Scientist: The target is a zinc-ribbon domain-containing protein from Sphingomonadales: MSRYVDGIPVPTCVFEAAAWHQTVRIRCACGHTAFHDPHGLWWLCRCRHWDDGFRALVPRFYCTRCLASLRRKVRPASIDVAKASATIYLPMPPDRVWKSEIRRFRG

The starting binder is a nanobody: QLQLVESGGGLVQAGGSMRLSCAASGSIINYGMGWHRQAPGKQRELVAAIVDTSTGYDDSVKGRFTISRDNTKNTVYLQMNSLKVEDTAVYYCARAPSFSPGLFYWGQGTQVTVSS

Backbone model:
Amino acid sequence: MSRYVDGIPVPTCVFEAAAWHQTVRIRCACGHTAFHDPHGLWWLCRCRHWDDGFRALVPRFYCTRCLASLRRKVRPASIDVAKASATIYLPMPPDRVWKSEIRRFRG
Amino acid sequence: QLQLVESGGGLVQAGGSMRLSCAASGSIINYGMGWHRQAPGKQRELVAAIVDTSTGYDDSVKGRFTISRDNTKNTVYLQMNSLKVEDTAVYYCARAPSFSPGLFYWGQGTQVTVSS
């Protein structure tokens, strides 16, 4: 669900994060945090046919730190956007695919 | 494109030791790294994992194997001590993002053979 803060839209899905050039932050209750480039994350969702809304994505992931230390698959506590620089880059969409999608979004 | 290249495998007598290395062509910082193994006719299984400073081991290797990494060399190690015949397998290095179960980059594997 999109919302606005000070007239600036706040992404609620990975595609919007990519369109607005914002980093996607995934956090675990254990304190582990990942900062994803949104374009690769979007491409993952597209290839897997996943709903890319942040709430819908939570059950698709588990914290690998908790898996290592606790041997348990623990879901993220949250997925949202952040101003921090991305440190995780998943395989990117082909340029032609991304340009076609952003063109459709903008109309 | 990320590449993971394992080395250090070979033939070793039971009770012996061996150290595997996994060199990554890109950064391993902020990723989970692990060693998996696959014996003939069996499914690939996670042996050891390291995420940040947290480590975990399969019960069958706990106390005998140690995973470590050198982030400046983008290299992960598996020190294997007190080797048993049942440790015979192809050992694969893997990288995964901090979150997500389906995004493993895999090495080509290195054979470890433990003879009695």

How does it sit?

Colleague: All structures and outcomes here are model predictions, untested by experiment. Numbering runs sequentially along each chain, without an antibody scheme. The binder's CDR3 sets F99 among target residues including I26, C28, F61 and C63. CDR1 meets the target loop at T87 to Y89, while CDR2 lies along the target helix bearing T64, R65 and A68.

Scientist: The first trial changes P to L at position 97 and S to V at 98, in CDR3. The proline touches target L90; the serine hydrogen-bonds to target H32 and T64. True or false: this costs some binding.

Colleague: True, predicted binding falls. No reliable pose emerges, and neither mutation can be singled out.

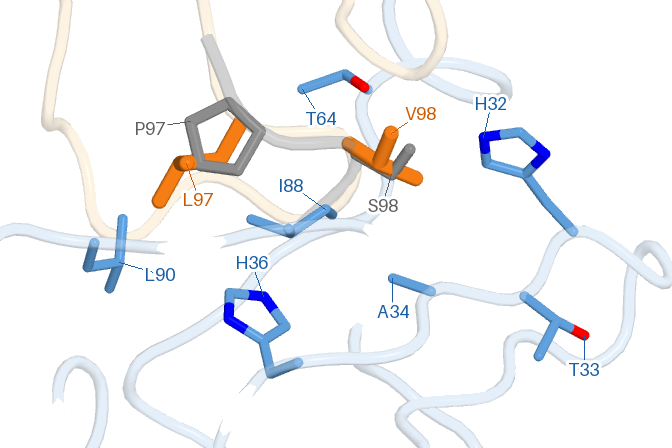
P to L at 97 and S to V at 98 near target H32, T64 and L90, with old side chains gray, new ones orange and target residues blue. Dashes in these pictures mark polar contacts in a single prediction; the text follows the consensus of the predictions, so the two can differ.

Scientist: Next come T to W at position 55, Y to W at 57 and F to L at 99. In CDR2, T55 grazes target A68 and S69, and Y57's backbone bonds to target R71; F99 occupies its pocket. Is the binder less effective?

Colleague: Yes, far less, as modelled, with no dependable pose. Leucine may underfill the pocket, but either tryptophan could also interfere.

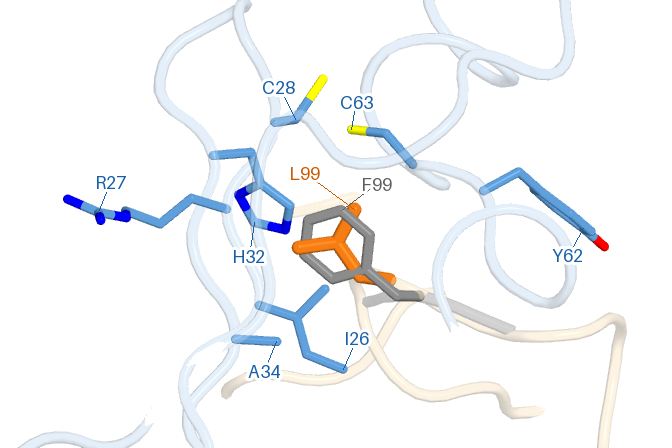
F to L at 99 among target I26, C28 and C63.

Scientist: Binder D58 forms a salt bridge with target R71. Would D to Y at position 58 be worth keeping?

Colleague: Not especially; predicted binding barely changes. Tyrosine only brushes that arginine, suggesting the bridge is dispensable.

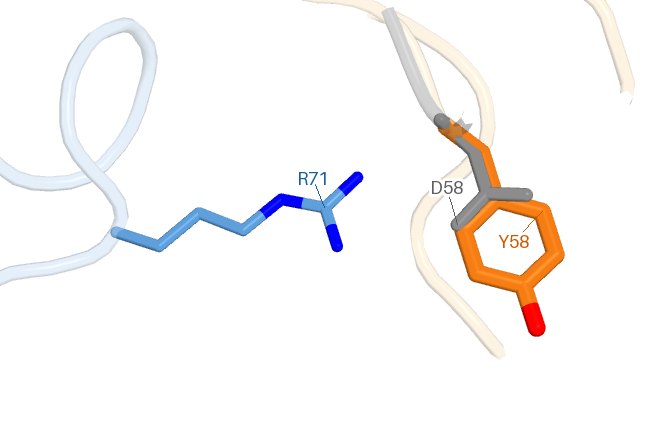
D to Y at 58 beside target R71, with the old binder overlaid on the new pose.

Scientist: Take Y to L at position 31, in CDR1. The tyrosine rests on target I88 and hydrogen-bonds to target Y89's backbone. Claim: variant and parent bind about equally.

Colleague: False; the variant is predicted to bind far worse, and its placement is uncertain. Leucine lacks both the ring and the hydroxyl, which probably anchor this loop.

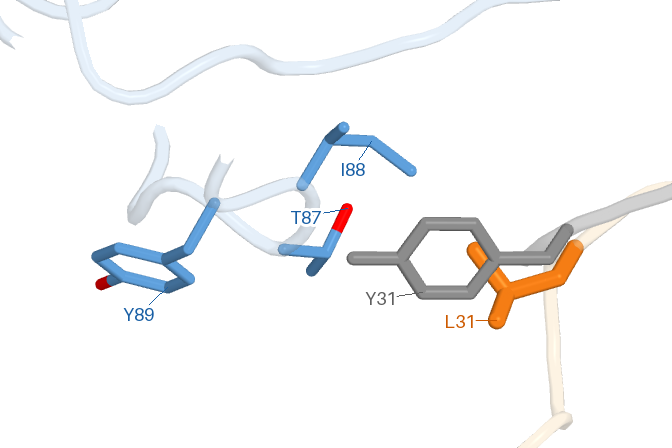
Y to L at 31 near target T87, I88 and Y89, with the variant overlaid on the parent's pose.

Scientist: Now V to T at position 51 and D to S at 58. The valine contacts target H32, T64 and R65; the aspartate pairs with target R71. True or false: binding suffers.

Colleague: True, the computed loss is large, leaving no trustworthy pose. Position 58 tolerates tyrosine, but that doesn't clear serine, so the cause stays unresolved.

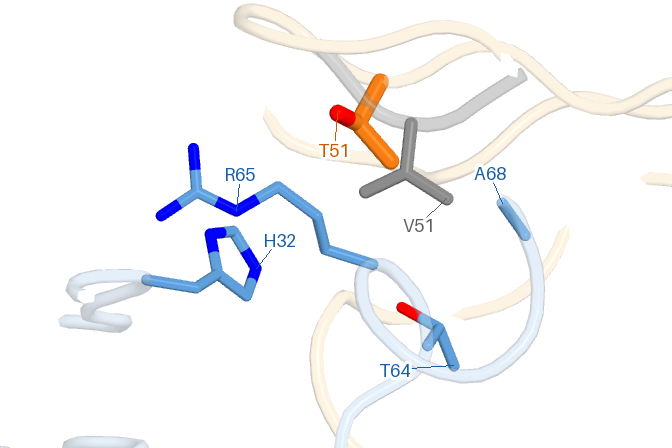
V to T at 51 near target H32, T64 and R65.

Scientist: In CDR3, F104 skims target Y62. Does F to L at position 104 make the binder less effective?

Colleague: No, it is predicted to be about equally effective. Leucine makes no lasting target contact, so the ring apparently contributes little.

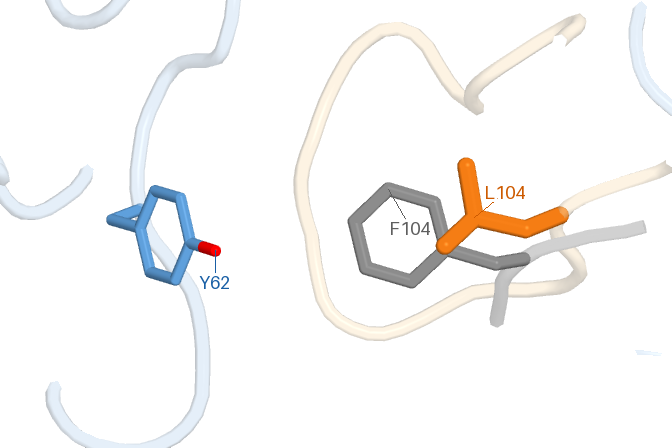
F to L at 104 beside target Y62.

Scientist: Consider Y to S at position 31, S to D at 54 and G to S at 56. The tyrosine holds target I88 and Y89. In CDR2, S54 grazes target R65, A68 and S69, and G56 grazes A68. Worth keeping?

Colleague: No, predicted binding declines sharply, without a settled pose. Losing the tyrosine is a plausible contributor, though this trial doesn't isolate it.

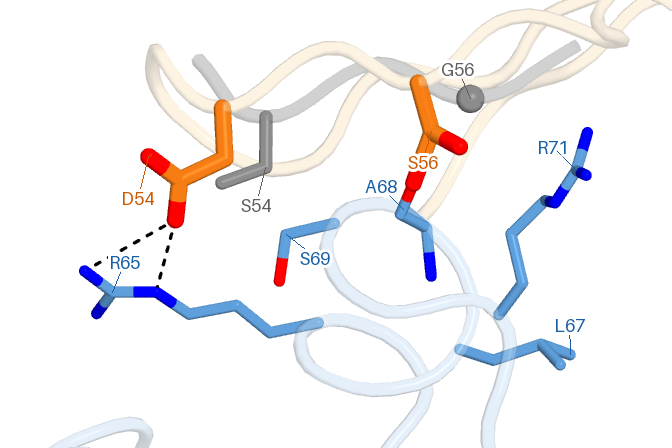
S to D at 54 and G to S at 56 near target R65, A68 and S69.

Scientist: In CDR1, N30 lies against target T87. Claim: N to Y at position 30 leaves binding about equal.

Colleague: False; predicted binding is far better, and this becomes the parent. Tyrosine meets the same threonine, perhaps covering it more fully with its broad ring.

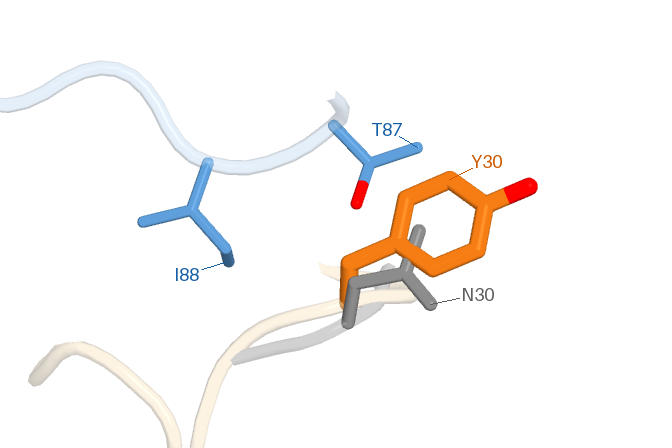
N to Y at 30 beside target T87 and I88.

Scientist: True or false: Y to L at position 30, replacing that ring on target T87, costs binding.

Colleague: True, the predicted loss is large. Leucine still touches T87, and binder P97 gains a backbone bond to target T64, but binder Y31 loses its bond to target Y89. Hydrophobicity alone seems insufficient; the ring may help position its neighbor.

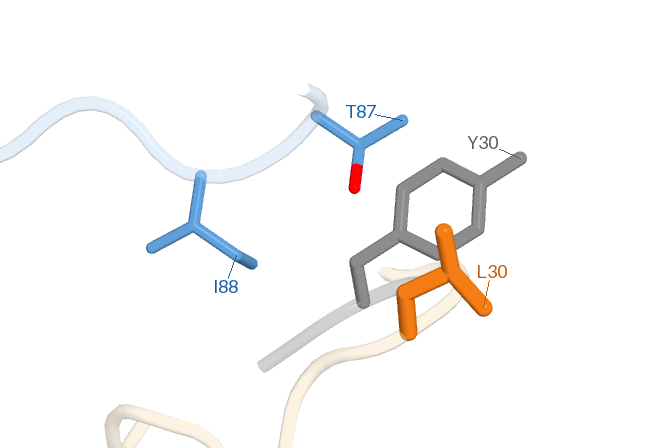
Y to L at 30 beside target T87 and I88.

Scientist: Next are P to S at position 97, F to M at 99 and P to L at 101. The originals contact target L90, the pocket, and target W50 and F61, respectively. Is the binder less effective?

Colleague: Yes, much less in the prediction, with no convincing pose. Removing two prolines might loosen CDR3, and methionine might fit the pocket poorly.

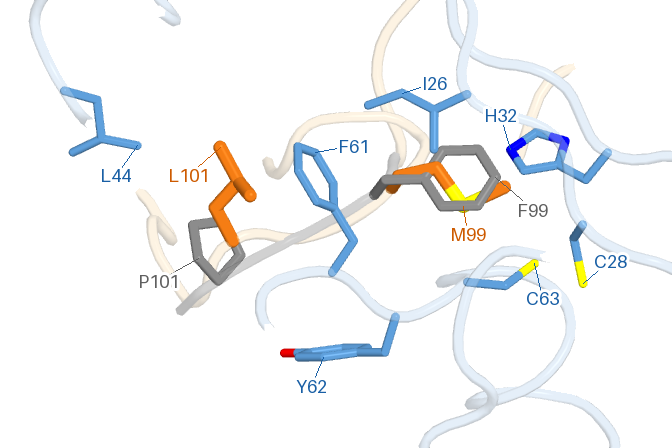
F to M at 99 and P to L at 101 near target I26, L44 and F61.

Scientist: Would F to W at position 99 alone be worth adopting? The phenylalanine's pocket includes target H32, T33 and A34.

Colleague: No, modelled binding drops steeply. Tryptophan bonds to target I26's backbone and reaches target Y62 and R75, but leaves those three residues. Binder S54 also loses a hydrogen bond to target R65. The larger ring probably cannot sit as phenylalanine does.

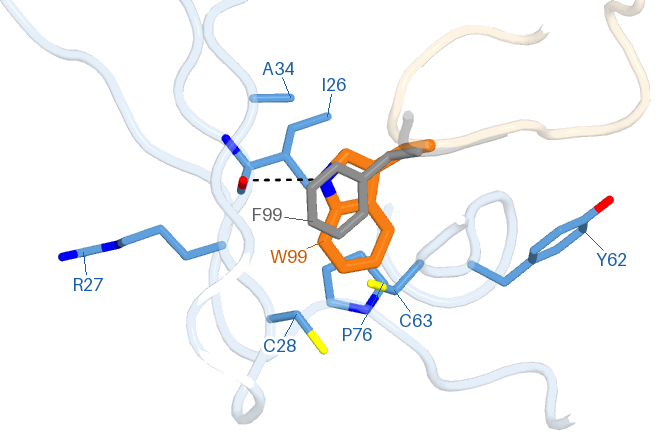
F to W at 99 among target I26, A34 and Y62.

Scientist: Try Y to S at position 31 with S to T at 54. The tyrosine engages target I88 and Y89; the serine bonds to target R65. Claim: binding matches the parent's.

Colleague: False; it is predicted to be far worse. Threonine keeps the bond and adds target S69, but binder S31 has no stable contact. Binder D52 loses its salt bridge to target R65. This fits a need for Y31, without proving it.

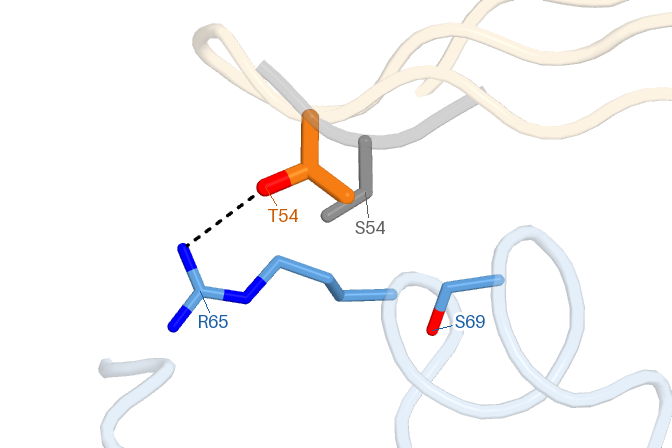
S to T at 54 beside target R65 and S69.

Scientist: Now S to P at position 98 and F to E at 104. The serine bonds to target H32 and T64; the phenylalanine has no persistent contact. True or false: binding is lost.

Colleague: False; predicted binding improves, and both mutations join the parent. Position 98 bonds to both partners through its backbone and adds packing against target A34 and I88, while binder D52 gains a bond to target H32. Proline may stiffen the loop usefully, though the glutamate could contribute despite lacking steady contact.

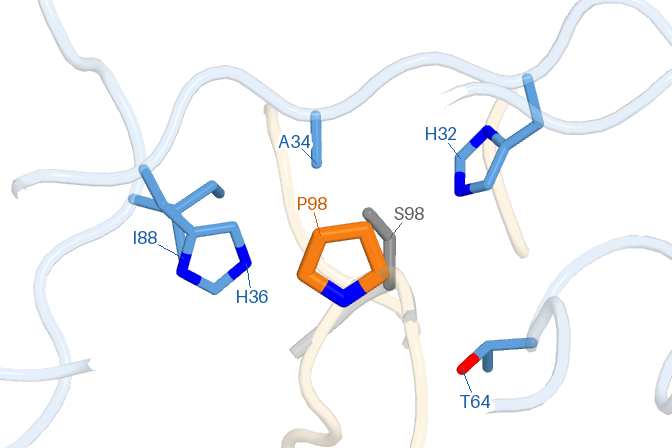
S to P at 98 among target H32, A34, T64 and I88.

Scientist: Binder Y30 touches target T87, and binder V51 touches target T64 and R65. Do Y to N at position 30 and V to F at 51 make it less effective?

Colleague: Yes, far less, as computed. Asparagine only grazes target T87 and I88. Phenylalanine reaches target H32, but binder D52 and P98 lose their bonds there, and D52 loses its salt bridge. Lost tyrosine packing and crowding could both matter.

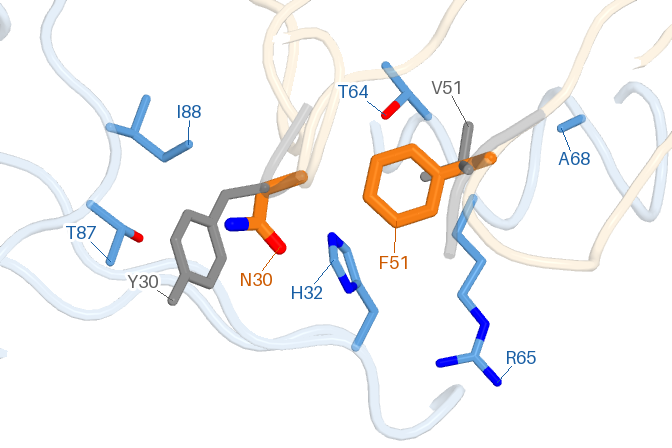
Y to N at 30 and V to F at 51 near target H32, R65 and T87.

Scientist: Binder P97 now bonds through its backbone to target T64. Is P to T at position 97 worth keeping?

Colleague: Not especially; expected binding hardly moves. Threonine contacts target I88 instead, perhaps an even exchange, and the parent stays.

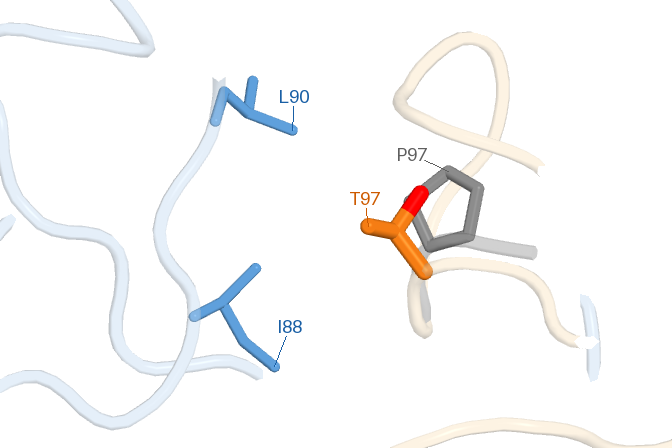
P to T at 97 near target I88 and L90.

Scientist: Take S to D at position 54 and P to S at 98. The serine leans on target R65; the proline meets target H32, A34, T64 and I88. Claim: binding stays about equal.

Colleague: False; predicted binding is far worse. Binder D54 gains a salt bridge to target R65 while binder D52 loses its own, and the new serine gives up target A34 and I88. The bridge may merely move while packing is lost.

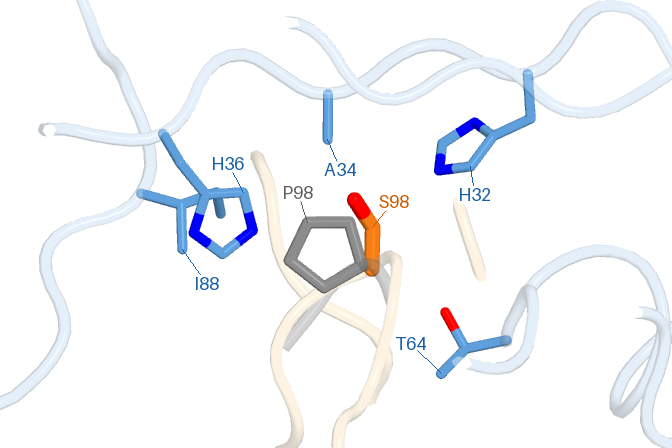
P to S at 98 among target H32, A34, T64 and I88.

Scientist: In CDR2, change V to Q at position 51, Y to D at 57 and D to W at 58. The valine touches target T64 and R65; the others hold target R71 by backbone bond and salt bridge. True or false: this costs binding.

Colleague: False; predicted binding improves, and all three are kept. Glutamine hydrogen-bonds to target T64, position 57 retains its backbone bond, and tryptophan lies against target L67 and R71. Binder G56 gains a backbone bond to target A68. Together they seem to fit the helix more closely.

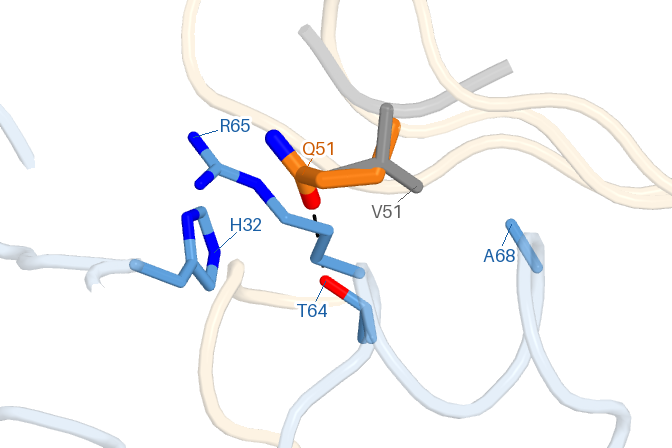
V to Q at 51 near target H32, T64 and R65.

Scientist: Binder P98 contacts target H32, A34, T64 and I88, and binder F99 fills its pocket. Do P to D at position 98 and F to W at 99 make the binder less effective?

Colleague: Yes, far less, by prediction. Aspartate bonds to target H32 and T64, but the backbone pairing with T64 disappears, and tryptophan again leaves target H32 and T33. Either could unsettle the loop.

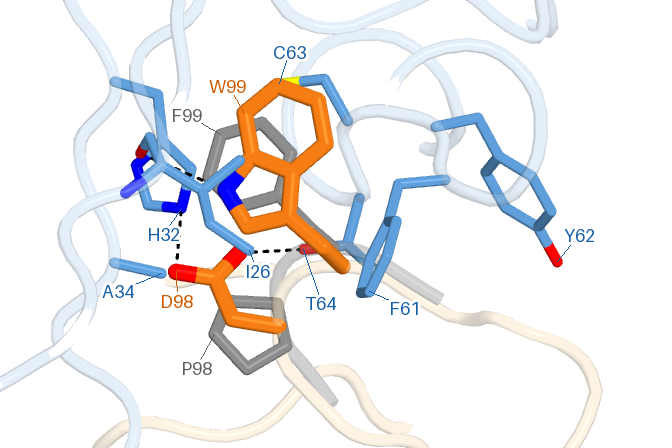
P to D at 98 and F to W at 99 near target I26, H32 and T64.

Scientist: Which design comes out best?

Colleague: The one carrying Y30, Q51, D57, W58, P98 and E104, predicted to bind far better than the start, with a confidently modelled interface: QLQLVESGGGLVQAGGSMRLSCAASGSIIYYGMGWHRQAPGKQRELVAAIQDTSTGDWDSVKGRFTISRDNTKNTVYLQMNSLKVEDTAVYYCARAPPFSPGLEYWGQGTQVTVSS

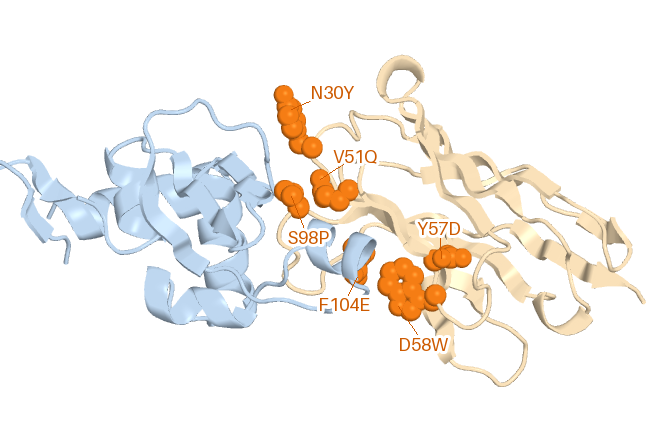
The final complex, with the target pale blue, the binder pale orange and side chains that differ from the start as orange spheres.

Scientist: What does this target want from a binder?

Colleague: The predictions favor phenylalanine at binder position 99 for the pocket, and tyrosines at 30 and 31 against the target's T87 to Y89 loop. They also favor two combinations: P98, packing beside the pocket, with E104; and hydrogen-bonding Q51 with D57 and bulky W58 along the target helix. Backbone bonds and the salt bridge from binder D52 to target R65 appear worth preserving, while binder positions 97 and 104 tolerate some change. The predictions argue against leucine at 30 or 31, tryptophan at 99, and assuming that an added hydrogen bond or salt bridge repays lost packing.